The surface this antibody Fv covered was mostly helical, with a little strand alongside, and mixed hydrophobic patches with charged side chains. It belongs to a barstar (barnase inhibitor) domain-containing protein from Chitinimonas.

Target sequence: MPLIRIEFVNVSQVEDFYEQLEGQLELDYEMGHSLDAVYDVLTDTEGTIELVWHDAGFSRVALGDWFLRVMDVLNIVSTERDDLTVTLD

Starting Fv: VH: QVQLVQSGAEVKKPGASVKVSCKGSGYTFTYYIMHWVRQAPGQRLEWIGEIAPLFGITKYNQKFKGRVTLTVDISASTAYMELSSLRSEDTAVYYCAREEFLNLVFRVFGIWGQGTLVTVSS VL: DVVMTQSPLSLPVTPGEPASISCRSSQSVSGFYGNTLLNWYLQKPGQSPQLLIYGVSNRASGVPDRFSGSGSGTDFTLKISRVEAEDVGVYYCMQDLQLPLTFGQGTKVEIK

Predicted starting complex, target first:
């Protein structure tokens, strides 16, 4: 079972999130830059996923309500699969 | 320890303005949204608005938009709420409250200031 | 605005007995992907409000396990399994789905 570690660093714009997510998932296609695409990708990825969001408070402040929306997605996926964890630090 | 300390009680006449301060300490001020909530005597809590401190981005309860201004002074780790054109109905205790991070849940208030009584009377 | 309605508004209790407080929202308080965004605060006499329960059923740090939250959709309940003297105060539910954030009227719990 692969371990997939995804680390978000210095996320201050929405595109930073998508670029970092896409860059750390080795997809054989271009994922959409939408929250539905994030849900689909994280739901379909096999293996154990460890998501670490560094300086999440800064991101919350910089991204506003969009940050709440992506946290909703991460939270739902983590409740639907036992092998995805999210750490905010 | 994390703490929010507000300015002291104010007595104002109708039509005046009031500016309440809220100084944060024990945490990185720019990493947390600051909210303002008031409570008129014997009434429910009422959300006034929020400010994202780093960029000064504000959101207001439409009930107060046009009369309330939220600002921050990052160098002083202090948030301000200014309410103008005061009416007797604005008599209330005004609280600042810090938004928390709790298991990916946000817009919850774990740290509150002590409250500032604003009395509007002629 | 999402209207939050609590019942009862006044709840006199005998120490050691259970208490139950209802909160009803005027619309579902489920987030974009289904997270339920309902919280409870306690305001003890002369104090600022304090977070009690967040996300329906999660106890905030330091909150005793005699407090529990439940519910879904538009109907939510806070229960105190054995009321103690320090539990007196006004209990508020709050939705954090959309702005403005809105609170219930409060339920005053007091010892009879």
């Amino acid at each position: 079972m692969p371990l997939i570690r995804i680390e978000f660093v210095n996320v201050s714009q929405v595109e930073d999130f998508y670029e970092q997510l896409e860059g750390q998932l080795e997809l054989d296609y271009e994922m959409g830059h939408s929250l539905d695409a994030v849900y689909d990708v994280l739901t379909d990825t096999e293996g154990t996923i460890e998501l670490v969001w560094h300086d999440a408070g800064f991101s919350r402040v910089a991204l506003g309500d969009w940050f709440l929306r992506v946290m909703d997605v991460l939270n739902i996926v983590s409740t639907e699969r036992d092998d995805l964890t999210v750490t905010l630090d | 320890q994390v703490q929010l300390v507000q300015s002291g009680a104010e007595v104002k006449k109708p039509g005046a303005s009031v500016k309440v301060s809220c100084k944060g300490s024990g945490y990185t001020f720019t990493y947390y949204i600051m909210h303002w909530v008031r409570q008129a005597p014997g009434q429910r809590l009422e959300w006034i608005g929020e400010i994202a401190p780093l960029f000064g981005i504000t959101k207001y309860n439409q009930k107060f938009k046009g009369r309330v201004t939220l600002t921050v002074d990052i160098s002083a780790s202090t948030a301000y709420m200014e309410l103008s054109s005061l009416r007797s109905e604005d008599t209330a205790v005004y609280y600042c409250a810090r938004e928390e991070f709790l298991n990916l849940v946000f817009r919850v208030f774990g740290i509150w200031g002590q409250g500032t009584l604003v009395t509007v009377s002629s | 605005d999402v209207v939050m309605t609590q019942s009862p508004l006044s709840l006199p209790v005998t120490p050691g007995e259970p208490a139950s407080i209802s909160c009803r929202s005027s619309q579902s308080v489920s987030g974009f992907y289904g997270n339920t965004l309902l919280n409870w605060y306690l305001q003890k006499p002369g104090q600022s409000p304090q977070l009690l329960i967040y996300g329906v059923s999660n106890r905030a740090s330091g909150v005793p396990d005699r407090f529990s939250g439940s519910g879904s959709g538009t109907d939510f309940t806070l229960k105190i399994s054995r009321v103690e003297a320090e539990d007196v105060g006004v209990y508020y539910c709050m939705q954090d789905l959309q702005l403005p954030l809105t609170f219930g009227q409060g339920t005053k719990v007091e010892i009879k």

All structures and binding outcomes here were computed, and none was measured. H: and L: mark the binder's heavy and light chains, unprefixed residues are the target's, and numbering runs sequentially along each chain. Each mutant was built on and compared with the reference, meaning the best design up to that point.

The first substitution, H:Y32A, removed a ring that only grazed Val61. Predicted binding to the target was lower. Alanine made no lasting contact, the pose shifted, and H:Tyr31 lost its packing, so the ring may have braced CDR-H1.

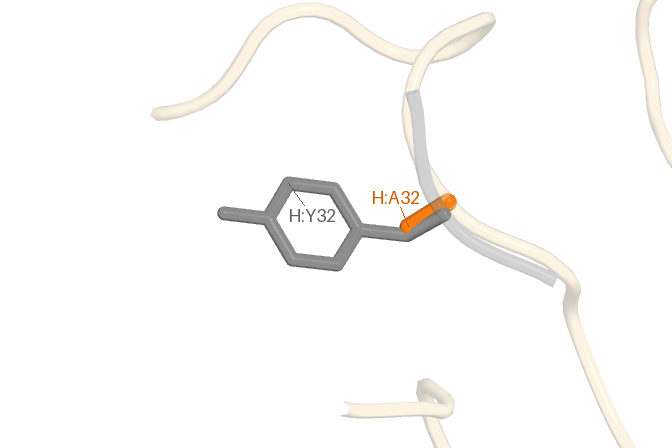
H:Y32A with the old binder overlaid on the new pose, old side chain gray and new orange; target residues, blue in other close-ups, are too distant to appear. The close-ups each come from a single predicted structure, whose polar contacts are dashed; the text counts only contacts that most of the models share.

L:G31T replaced a CDR-L1 glycine that brushed Asp72. Binding-wise, this mutant was predicted to be improved, and it became the reference. Threonine packed against Asp72 and hydrogen-bonded to it, probably helping by offering the carboxylate a well-placed hydroxyl.

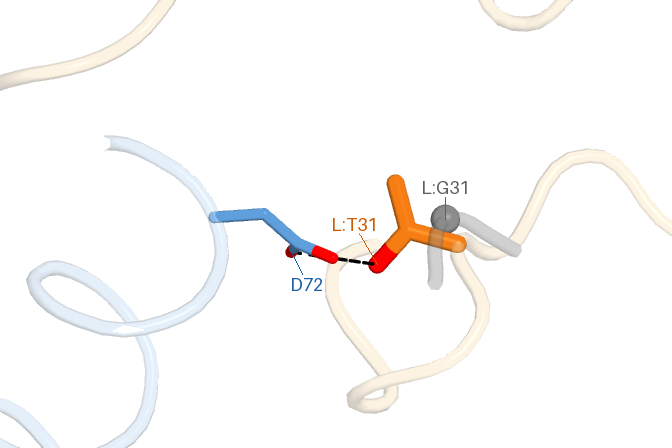
L:G31T beside Asp72.

H:F106V and H:R107P came together in CDR-H3. The phenylalanine had lain against Arg60, Phe67, Leu68, Met71 and Leu88, while the arginine touched Leu68 and formed a salt bridge with Asp65. Versus the reference, the pair was computed to bind far worse. Neither new residue held a contact. Lost packing, lost charge pairing and proline's backbone restriction could all have contributed.

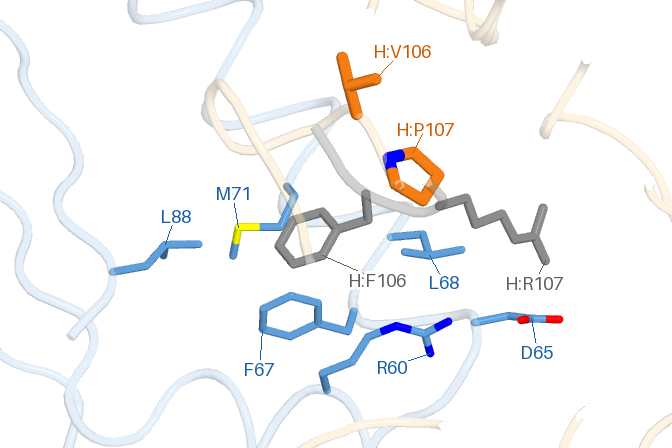
H:F106V and H:R107P with Arg60, Asp65, Phe67, Leu68, Met71 and Leu88.

H:L104N changed a CDR-H3 leucine resting on Leu74, Asn75, Val86 and Leu88. The way I see it, this was a non-event for predicted binding. Asparagine merely skimmed Asn75, suggesting that the leucine's packing was dispensable.

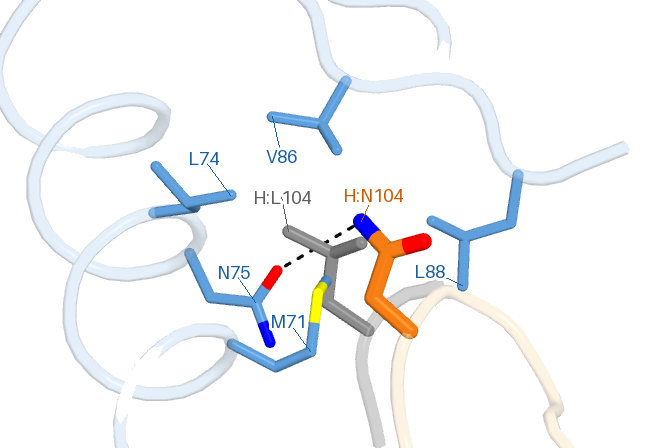
H:L104N with Met71, Leu74, Asn75, Val86 and Leu88.

L:N35V replaced a CDR-L1 amide that hydrogen-bonded to Asn75 and to both the side chain and backbone of Asp72. Modelled binding was lower. Valine's side chain cannot make those bonds and hardly reached either residue, the likely cause, though H:Leu104 also lost packing.

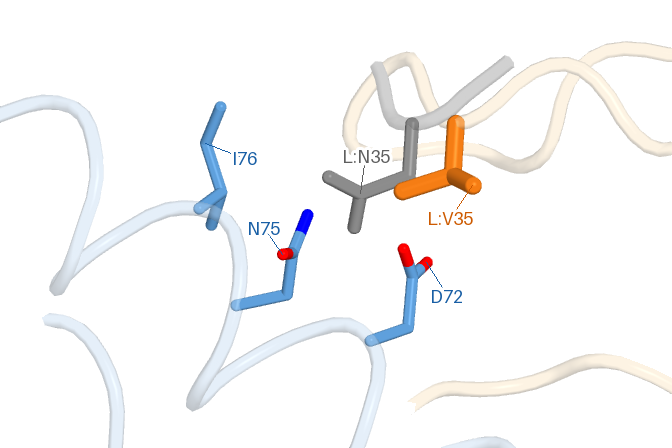
L:N35V near Asp72, Asn75 and Ile76.

In CDR-H2, H:L54M exchanged a leucine lying against Phe58. Binding-wise, the prediction was essentially unchanged. Methionine made only glancing contact with Val61, so the Phe58 contact probably counted for little.

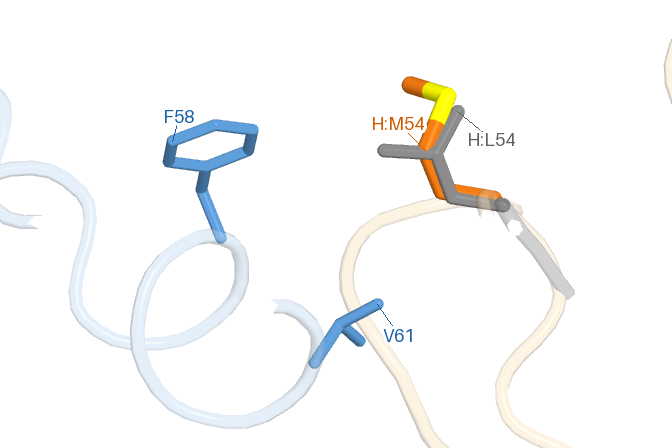
H:L54M with Phe58 and Val61.

H:F106T with L:N35R altered both the ring on the patch around Phe67 and the amide bonded to Asp72 and Asn75. Versus the reference, this mutant was expected to bind worse. Threonine kept only Leu68, while arginine formed a salt bridge with Asp72. Apparently that bridge could not make up for the lost packing and hydrogen bonds.

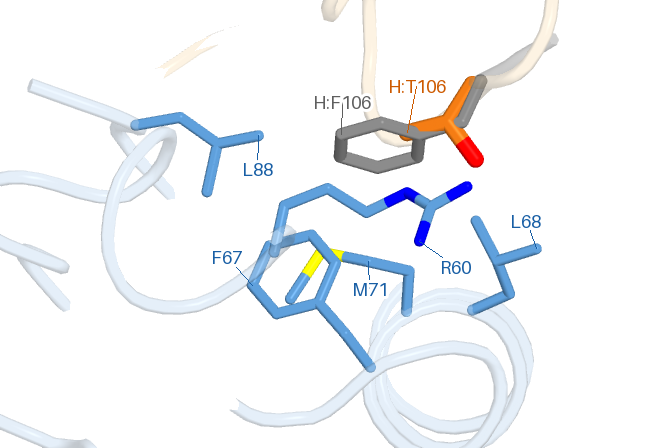
H:F106T with Arg60, Phe67, Leu68, Met71 and Leu88.

L:T31Y and L:N35Y replaced two hydrogen-bond partners of Asp72. I read the prediction as a loss for binding. The Fv adopted a different pose, with L:Tyr31 bonding to Asp72 and the Met71 backbone and L:Tyr35 disengaged. Two rings may have been too bulky for this spot.

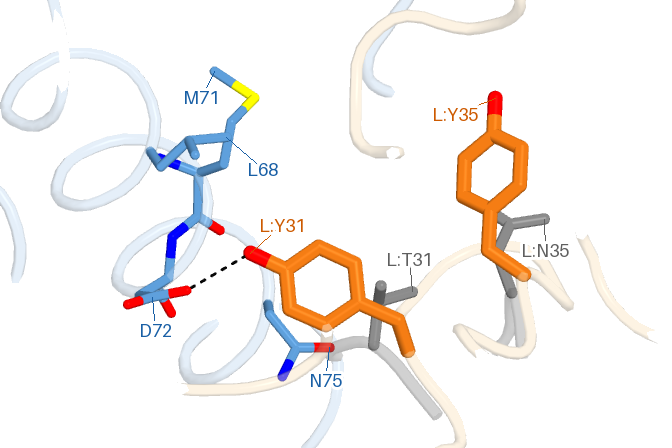
L:T31Y and L:N35Y with Leu68, Met71, Asp72 and Asn75, the old binder overlaid on the new pose.

H:R107K changed the arginine paired with Asp65, and L:Y33D accompanied it, replacing a tyrosine that bonded to Asp36 and leaned on Asp72, Val73 and Ile76. Computed binding was far lower. No reliable pose emerged, leaving no new contacts to interpret. A carboxylate near two target aspartates could be repelled, but the lysine may share the blame.

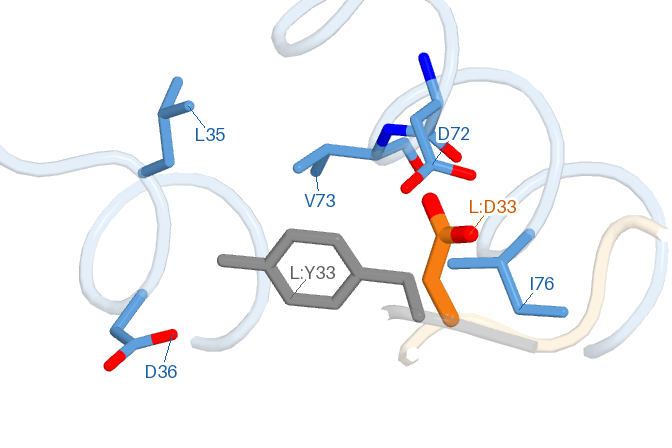
L:Y33D overlaid on the earlier design's pose, with Leu35, Asp36, Asp72, Val73 and Ile76.

H:K59T took out the CDR-H2 lysine that also formed a salt bridge with Asp65. Binding-wise, the mutant was modelled as impaired. Threonine found no stable partner, H:Glu50 now sat near Asp65, and CDR-H3 packing rearranged. The lysine plausibly offset the repulsion between those acids.

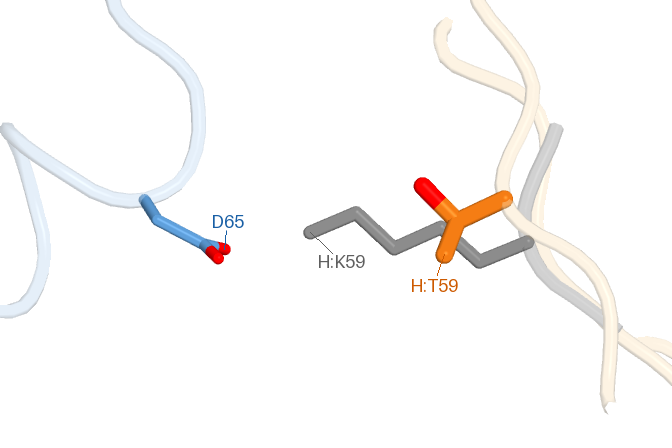
H:K59T beside Asp65.

H:F101V, at a CDR-H3 ring touching Ala56 and Gly57, was combined with L:N35V, at the amide bonded to Asp72 and Asn75. Versus the reference, the pair was predicted to bind worse. H:Val101 kept the ring's contacts, while L:Val35 again lacked the hydrogen bonds. Given its earlier result alone, L:N35V could account for the drop.

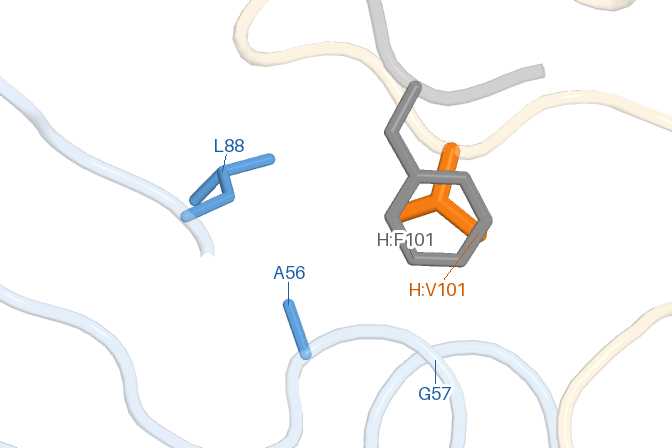
H:F101V with Ala56, Gly57 and Leu88.

H:L104W and L:Y33I changed the leucine reaching Val86 and Leu88 and the tyrosine bonded to Asp36. To my eye, this was a loss for computed binding. Tryptophan lay on Met71, Val86 and Leu88, and isoleucine on Tyr39, Asp72 and Ile76. However, the Asp36 bond and much of H:Phe106's packing disappeared, and either might explain the result.

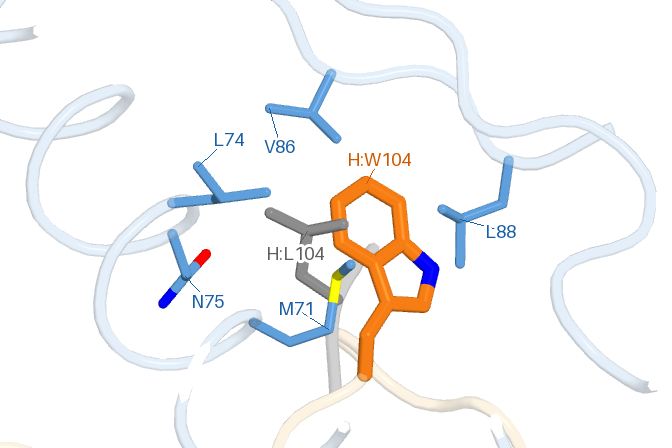
H:L104W with Met71, Leu74, Asn75, Val86 and Leu88.

L:T31Y was then tried alone, replacing the threonine bonded to Asp72. Predicted binding to the target was lower. Tyrosine still touched Asp72 but made no hydrogen bond, supporting the idea that the hydroxyl needed threonine's short reach in this pose.

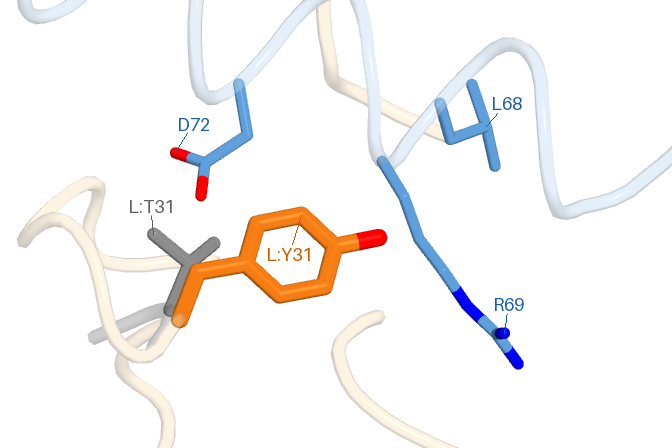
L:T31Y with Leu68, Arg69 and Asp72.

H:I57E and L:F32E replaced a CDR-H2 isoleucine with no persistent contact and a CDR-L1 phenylalanine that grazed Asp36 and Asp72. Binding-wise, the prediction improved, and both substitutions entered the reference. H:Glu57 stayed off the target, while L:Glu32 formed a salt bridge with Arg69 despite lying near the like-charged Asp36. That bridge may have helped, but neither substitution was tested alone.

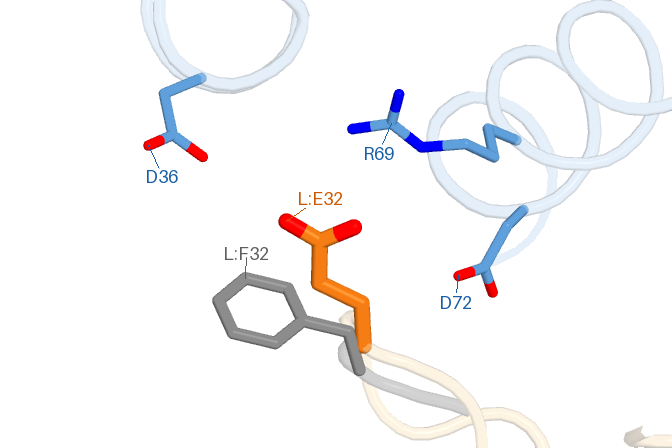
L:F32E with Asp36, Arg69 and Asp72.

H:E99Y and L:G34N changed the CDR-H3 glutamate paired with Arg60 and a glycine just within reach of Ile76. Versus the reference, the mutant was modelled to bind far worse. Tyrosine only brushed Arg60, and asparagine held no contact. I suspect the lost salt bridge, although replacing glycine might also have strained CDR-L1.

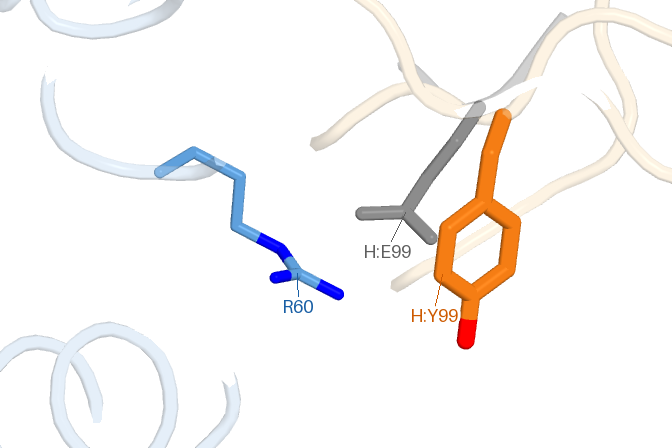
H:E99Y beside Arg60.

H:I33A and H:A52D replaced a CDR-H1 isoleucine resting on Arg60 and a CDR-H2 alanine skimming Val61. As I see it, this was a large loss for predicted binding. H:Asp52 touched Val61, and both it and H:Glu50 gained salt bridges to Arg60, so the new contacts do not explain the drop. Lost isoleucine packing or the cost of burying a carboxylate might.

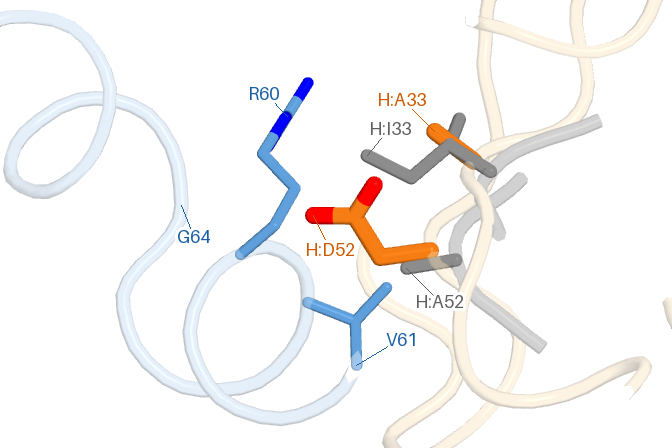
H:I33A and H:A52D with Arg60, Val61 and Gly64.

H:Y31D and H:F101L replaced two rings, the first on Asp55, Gly57 and Phe58, the second by then on Gly57 and Leu88. Computed binding was higher, and the pair was carried forward. Aspartate kept only Gly57, leucine reached Ala56, Gly57, Phe67 and Leu88, and H:Ile33 picked up Val61. Leucine may have fitted this hydrophobic patch better, though the credit belongs to the pair.

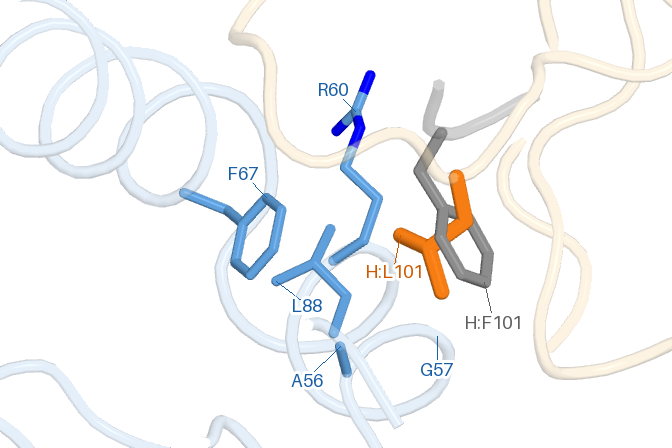
H:F101L with Ala56, Gly57, Arg60, Phe67 and Leu88.

The best design overall carried H:Y31D, H:I57E, H:F101L, L:G31T and L:F32E, and was predicted to bind far better than the start.

Its sequence: VH: QVQLVQSGAEVKKPGASVKVSCKGSGYTFTDYIMHWVRQAPGQRLEWIGEIAPLFGETKYNQKFKGRVTLTVDISASTAYMELSSLRSEDTAVYYCAREELLNLVFRVFGIWGQGTLVTVSS VL: DVVMTQSPLSLPVTPGEPASISCRSSQSVSTEYGNTLLNWYLQKPGQSPQLLIYGVSNRASGVPDRFSGSGSGTDFTLKISRVEAEDVGVYYCMQDLQLPLTFGQGTKVEIK

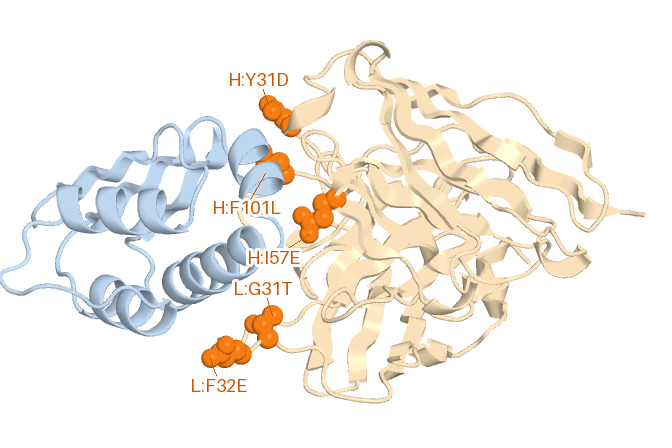
The final complex, target pale blue and binder pale orange, with side chains that differ from the start as orange spheres.

On this target, the predictions favored small hydrogen-bonding side chains facing Asp72, namely L:Thr31 and L:Asn35, and a positive charge, H:Lys59, facing Asp65. They also favored keeping H:Tyr32, probably as loop support. Single substitutions backed each of these.

Paired substitutions gave less direct support to H:Arg107 at Asp65, acidic H:Glu99 and hydrophobic H:Ile33 at Arg60, and L:Tyr33, which combined ring packing with a bond to Asp36. The same went for aliphatic H:Leu101 by Phe67 and Leu88 and for acidic L:Glu32, whose Arg69 bridge did not persist in the final model. Both mutants that replaced H:Phe106 fared worse, so I would keep it, although it was not among the final contacts. H:Leu54 and H:Leu104 each tolerated a substitution.

The predictions disfavored tyrosine at L:31, valine at L:35, and mutants that gave up the existing salt bridges to Arg60 or Asp65. New salt bridges did not rescue mutants that also sacrificed packing or hydrogen bonds around Arg60 and Asp72.